# Minibinder mutations against the Priestia IDEAL domain-containing protein

The target was the IDEAL domain-containing protein from Priestia.

Target sequence: MKLFEGNLKVGDWVKGKSRDGELIYGYIKTINPSKKAALINVVKSDDEKMVGTTIGMMDEKIEKLPLQKTAHEEQILSLIDLALLTKDEAWFIELTAELKRLQDKKQG

Starting binder sequence: NNSDKMSPKMLQKIVDALEEAIVMVKEASGPREKTVKEAARTFLEIFEEDVAQAEKQVEAEEAQGINKKEVAEMNRLFPKFHVLKDELRAALN

A model of the two together, with the target as the first chain:
Amino acid sequence: MKLFEGNLKVGDWVKGKSRDGELIYGYIKTINPSKKAALINVVKSDDEKMVGTTIGMMDEKIEKLPLQKTAHEEQILSLIDLALLTKDEAWFIELTAELKRLQDKKQG
Amino acid sequence: NNSDKMSPKMLQKIVDALEEAIVMVKEASGPREKTVKEAARTFLEIFEEDVAQAEKQVEAEEAQGINKKEVAEMNRLFPKFHVLKDELRAALN
Repeated sequence: MKLFEGNLKVGDWVKGKSRDGELIYGYIKTINPSKKAALINVVKSDDEKMVGTTIGMMDEKIEKLPLQKTAHEEQILSLIDLALLTKDEAWFIELTAELKRLQDKKQG
Repeated sequence: NNSDKMSPKMLQKIVDALEEAIVMVKEASGPREKTVKEAARTFLEIFEEDVAQAEKQVEAEEAQGINKKEVAEMNRLFPKFHVLKDELRAALN
């Protein structure tokens, strides 16, 4: 059983199913620990109309994507492609900043 | 020295992202327009450097006659990258 005890943070990439059973991929916008729920910015979904929306999900229905602690450049690029395809400007900006940090760490 | 070598799959992803970044930059308006353009410029700068390194690596492999299939695929993709790079730069001005 997954708990909010340190497993999910704002900005984490997650997947889950909507109340209608549609697959969603996105990132956590807001966490409400008292209600054990999170708001998810949907990046990709079986239903294109959900892309770009914010949905609420209970933590037990949220699955954190198996990302490495040190994200590889290729993984971040895949997320950038998703942000661009979903026209999520804020996410594109954030992912590009993360990619820059990785490039700066390799410099050395 | 090949552990960080750019693959054709990686370069194809960069090319695809450039196509979409051009669209986002051209459609950007409102309060995030400047920041979106700055992010797109940063994205381009990052991969220009990576692609330049990849071009040198592919040139060396081609001269040695190794990795012929990968060399051919990379050489097919490099011109696409440069065309899209120039298009994105134009859209950023």

All structures came from computer models, and the effects on binding were predicted from them rather than measured.

## F43H

The first candidate put histidine in place of F43, which lay on the binder's second helix against target L77 and I80. The result was a predicted loss. The binder could not be placed reliably, but a polar ring probably suited these hydrophobic neighbours poorly.

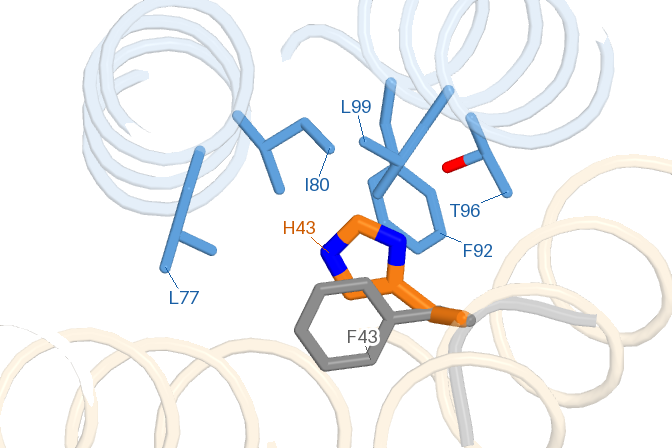
F43H overlaid on the earlier pose, with the old side chain gray, the new one orange, and target L77, I80, F92, T96 and L99 blue. Dashes in these pictures mark polar contacts in a single prediction; the text follows the consensus of the predictions, so the two can differ.

## F43L

Leucine was next substituted for the same phenylalanine beside target L77 and I80. Predicted binding was essentially unchanged, so the starting sequence remained the working design. L43 touched target I80 and F92, while binder K13 and F47 gave up some contacts. Hydrophobic character apparently mattered more here than an aromatic ring.

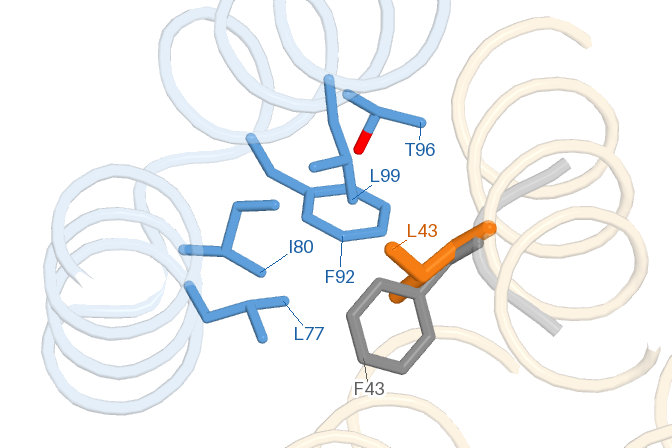
F43L among target L77, I80 and F92.

## M24Q+V36L

This candidate altered first-helix M24, which touched target L84, K87, E89 and F92, and second-helix V36, which touched target E89. Together the mutations brought a predicted loss. No dependable arrangement emerged; glutamine's polarity or leucine's extra bulk could have been responsible.

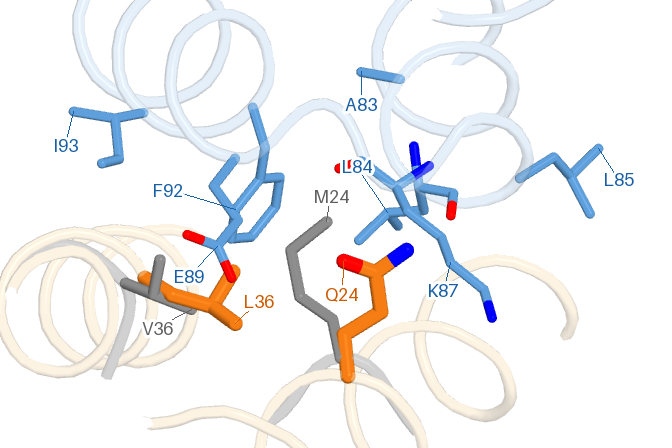
M24Q+V36L overlaid on the earlier pose near target L84, K87, E89 and F92.

## A17I

A17, on the binder's first helix, only grazed target L77, D81 and L84. Replacing it with isoleucine produced a large predicted gain, and this candidate became the working design. I17 settled against all three residues and reached target I80, probably filling hydrophobic space that alanine had left open. Binder V36 and F43 also added contacts, although K13 lost its salt bridge to target E74.

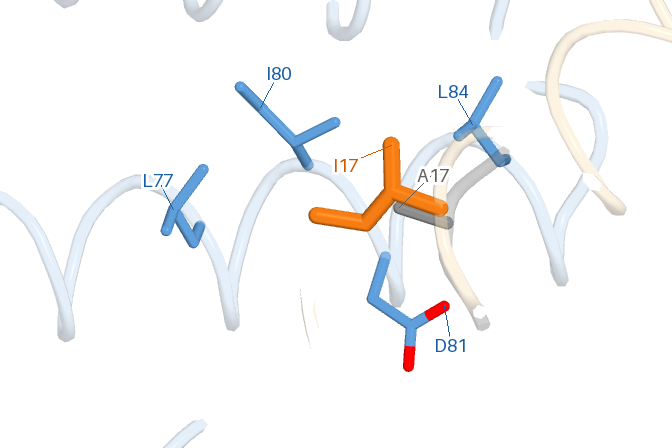
A17I beside target L77, I80, D81 and L84.

## V36R

Arginine replaced binder V36, which now rested against target E89 and I93. A large predicted loss followed. With no reliable model of the complex, the cause was uncertain, but a long, charged side chain may have fitted badly where compact valine had sat, despite the nearby glutamate.

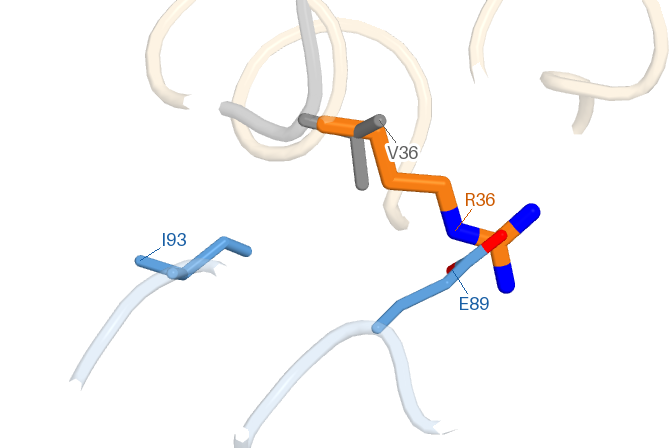
V36R overlaid on the earlier pose beside target E89 and I93.

## K13A+A21Y

Two first-helix residues changed together: K13, which touched target L77 and hydrogen-bonded to S78, and A21, which brushed target L84. The predicted loss was large, and the binder's position was left unresolved. Tyrosine may have crowded the interface, or shortening the lysine may have removed useful contact.

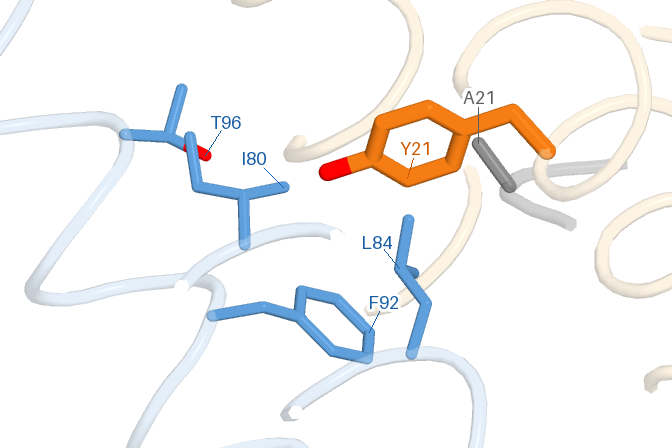
A21Y with target I80, L84, F92 and T96.

## E20K

This mutation reversed the charge of E20, a first-helix residue lying against target L84 and L85. It gave a predicted gain and joined A17I in the working design. K20 kept both leucine contacts and formed a salt bridge with target D81. Lysine probably suited the site because its hydrocarbon stem could cover the leucines while its tip met the acid.

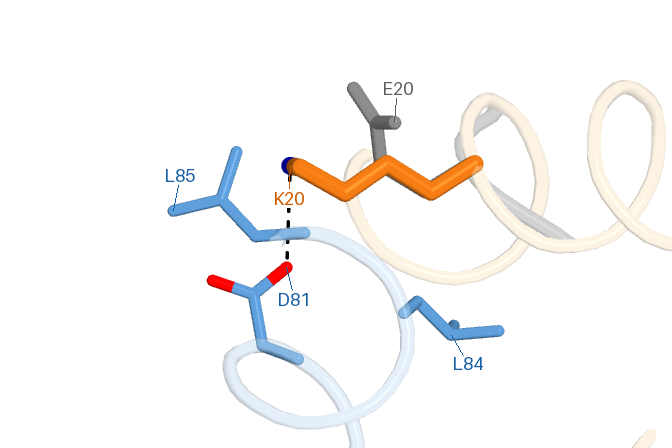
E20K beside target D81, L84 and L85.

## M24H+E27D

On the binder's first helix, M24 touched target L84, K87, E89 and F92, and E27 formed a salt bridge with K87 in the target's loop. Changing them to histidine and aspartate caused a large predicted loss. H24 hydrogen-bonded to the backbone of target L84 but no longer reached E89 or F92, and the shorter D27 found no lasting partner. Binder I17 also parted from target L84. Reduced packing and the missing salt bridge may both have contributed.

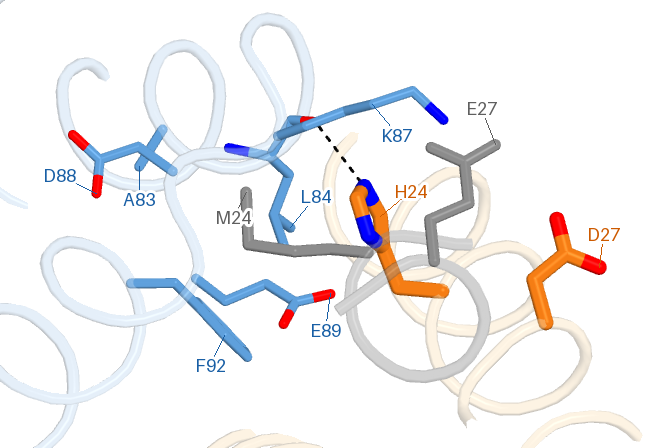
M24H+E27D near target L84, K87, E89 and F92.

## I46D

Aspartate was introduced at second-helix I46, whose target neighbours were L99, K100 and Q103. This candidate showed a predicted loss. D46 retained only Q103 and made no salt bridge with K100, suggesting that nonpolar packing was worth more here than a negative charge.

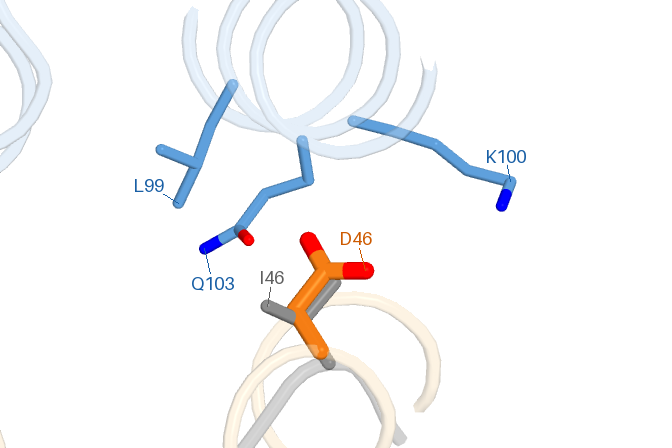
I46D beside target L99, K100 and Q103.

## I17A

Binder I17, in contact with target L77, I80, D81 and L84, was returned to alanine. The reversal led to a predicted loss, so isoleucine stayed. A17 missed target I80 and scarcely reached the others, supporting the inference that this site needed filling.

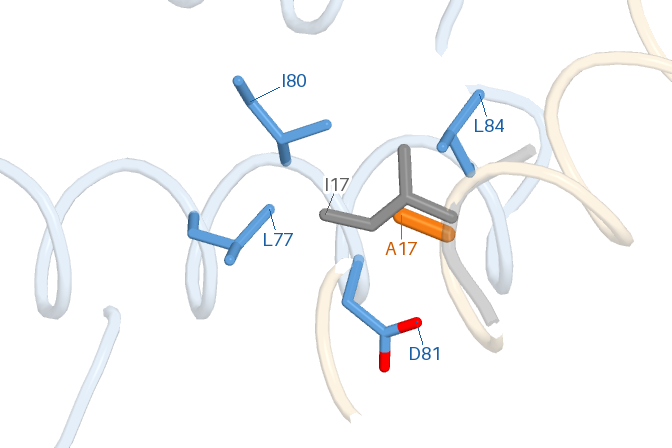
I17A facing target L77, I80, D81 and L84.

## R32F+F43W

Phenylalanine replaced R32, a binder loop residue touching target E89 and A90, while tryptophan replaced F43, then against target L77, I80 and L99. The pair incurred a large predicted loss. Yet F32 added target I93, and W43 added target I76, F92 and T96, hydrogen-bonding to the last. Binder I46 and F47 shed contacts, perhaps through crowding, but the contacts did not clearly explain the result.

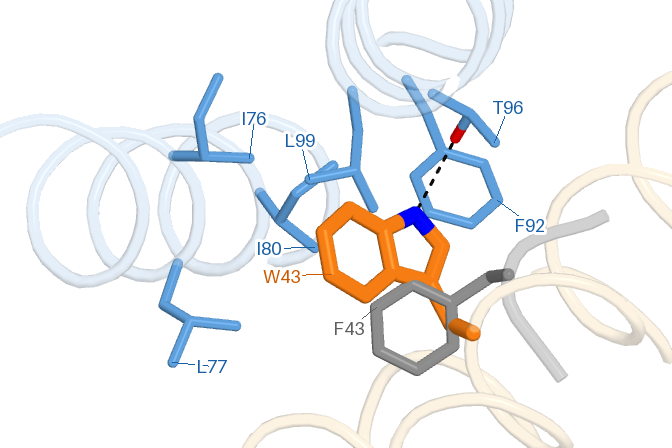
F43W among target I76, L77, I80, F92, T96 and L99.

## K13L+M24F

Binder K13, which touched target L77 and hydrogen-bonded to S78, became leucine, and M24, against target L84, K87, E89 and F92, became phenylalanine. Neither a clear gain nor a clear loss was predicted, and the working design was retained. L13 only skimmed the target, whereas F24 kept all of methionine's partners. Position 24 therefore seemed to tolerate another large hydrophobic residue, although opposing effects could have cancelled.

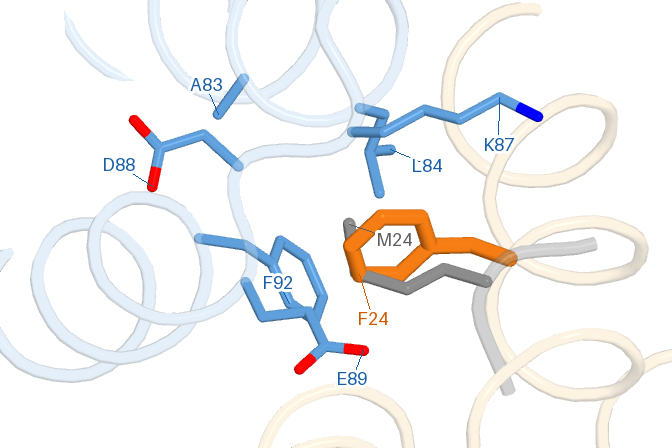
M24F beside target L84, K87, E89 and F92.

## K13L+T35E

Leucine again replaced binder K13 beside target L77 and S78, this time with glutamate at T35, a second-helix residue touching target I93. The combination yielded a predicted gain, and both mutations entered the working design. L13 lay against target L77 and D81, E35 kept the I93 contact, and binder M10 reached target E73. Better packing or a more favorable charge distribution may have helped, but neither mutation was tested alone.

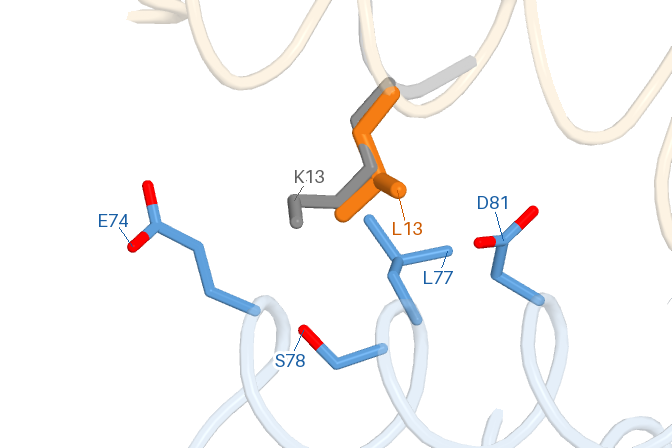
K13L near target E74, L77, S78 and D81.

## L13K+E49D

This candidate restored lysine at binder L13, which touched target L77 and D81, and shortened second-helix E49, by then without a stable target contact. Predicted binding held about level, and neither mutation was kept. K13 recovered its hydrogen bond to target S78, while D49 remained unengaged. This hinted that T35E had mattered in the preceding gain, though the contacts did not show how.

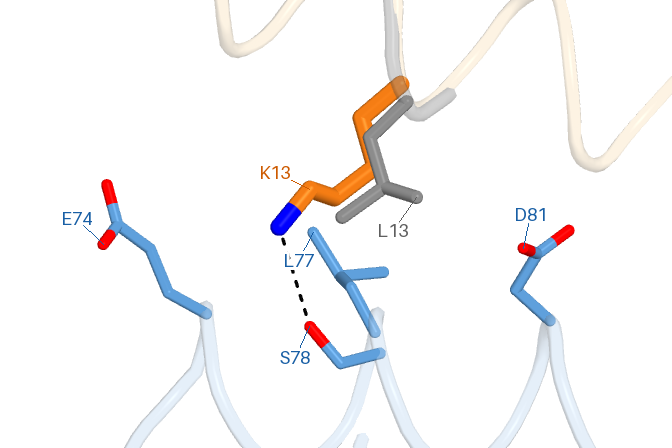
L13K near target E74, L77, S78 and D81.

## A39F

A39, on the binder's second helix, sat against target F92, I93 and T96. Enlarging it to phenylalanine resulted in a predicted loss. F39 reached target A97 but left F92, and binder L13 and V36 also lost contacts. Alanine's small size probably let the helices approach closely.

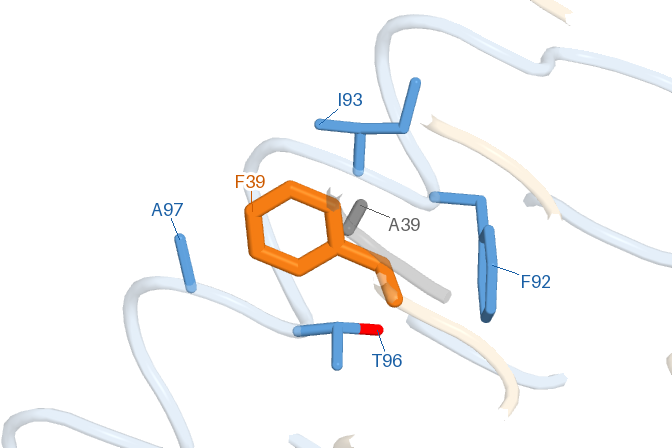
A39F beside target F92, I93, T96 and A97.

## V36R+A39W

Arginine replaced binder V36, next to target E89 and I93, and tryptophan replaced A39, next to target F92, I93 and T96. A loss was predicted. R36 formed a salt bridge with target E89 but left I93, while W39 reached target L84 and hydrogen-bonded to T96. Despite further new contacts, binder L13, K20 and M24 lost packing, suggesting that the bulkier residues disturbed the first helix's fit.

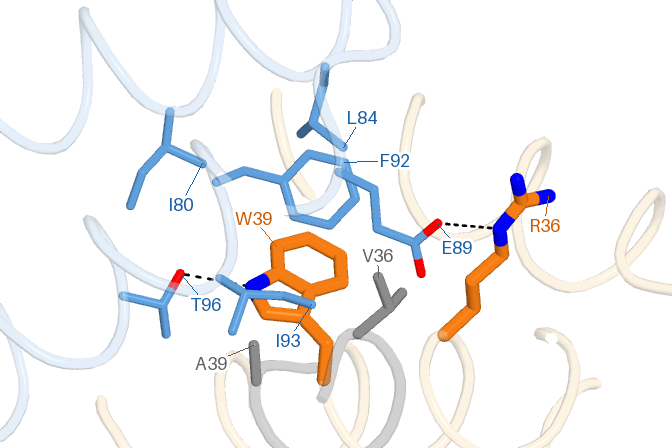
V36R+A39W among target L84, E89, F92, I93 and T96.

## K13L+A17I+E20K+T35E

The best design overall carried these four mutations and showed a large predicted gain over the starting binder.

Final binder sequence: NNSDKMSPKMLQLIVDILEKAIVMVKEASGPREKEVKEAARTFLEIFEEDVAQAEKQVEAEEAQGINKKEVAEMNRLFPKFHVLKDELRAALN

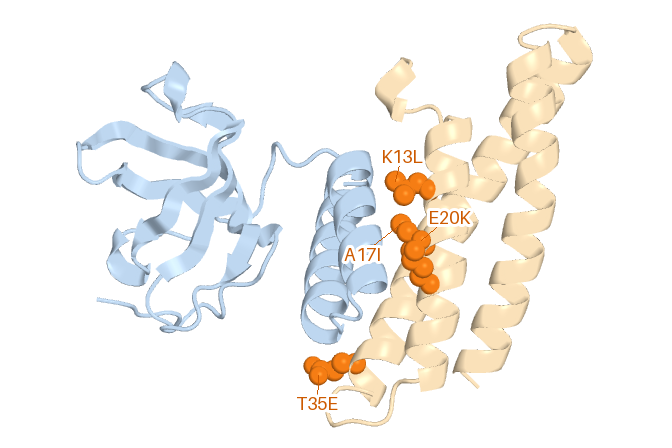
The final complex, with the target pale blue, the binder pale orange, and side chains that differ from the start as orange spheres.

## What the predictions favored

The predictions favored two binder helices covering the target's hydrophobic surface around L77, I80, L84, F92, I93 and L99. On the first helix, the clearest preferences were isoleucine at 17, filling space near target I80, and lysine at 20, pairing with target D81. Paired mutations gave weaker support for a large hydrophobic residue at 24 and for glutamate at 27, long enough to reach target K87. Position 13 appeared to accept leucine or lysine.

On the second helix, the models favored compact valine at 36, small alanine at 39, phenylalanine or leucine at 43, and hydrophobic isoleucine at 46. Glutamate at 35 was favorable alongside leucine at 13.

The predictions argued against polar or charged replacements at the packing positions 36, 43 and 46, and against a large ring at 39. Tyrosine at 21 and tryptophan at 43 were also suspect, though tested only in pairs. Added bulk helped most where there seemed to be a gap to fill, and extra contacts alone did not ensure a predicted gain.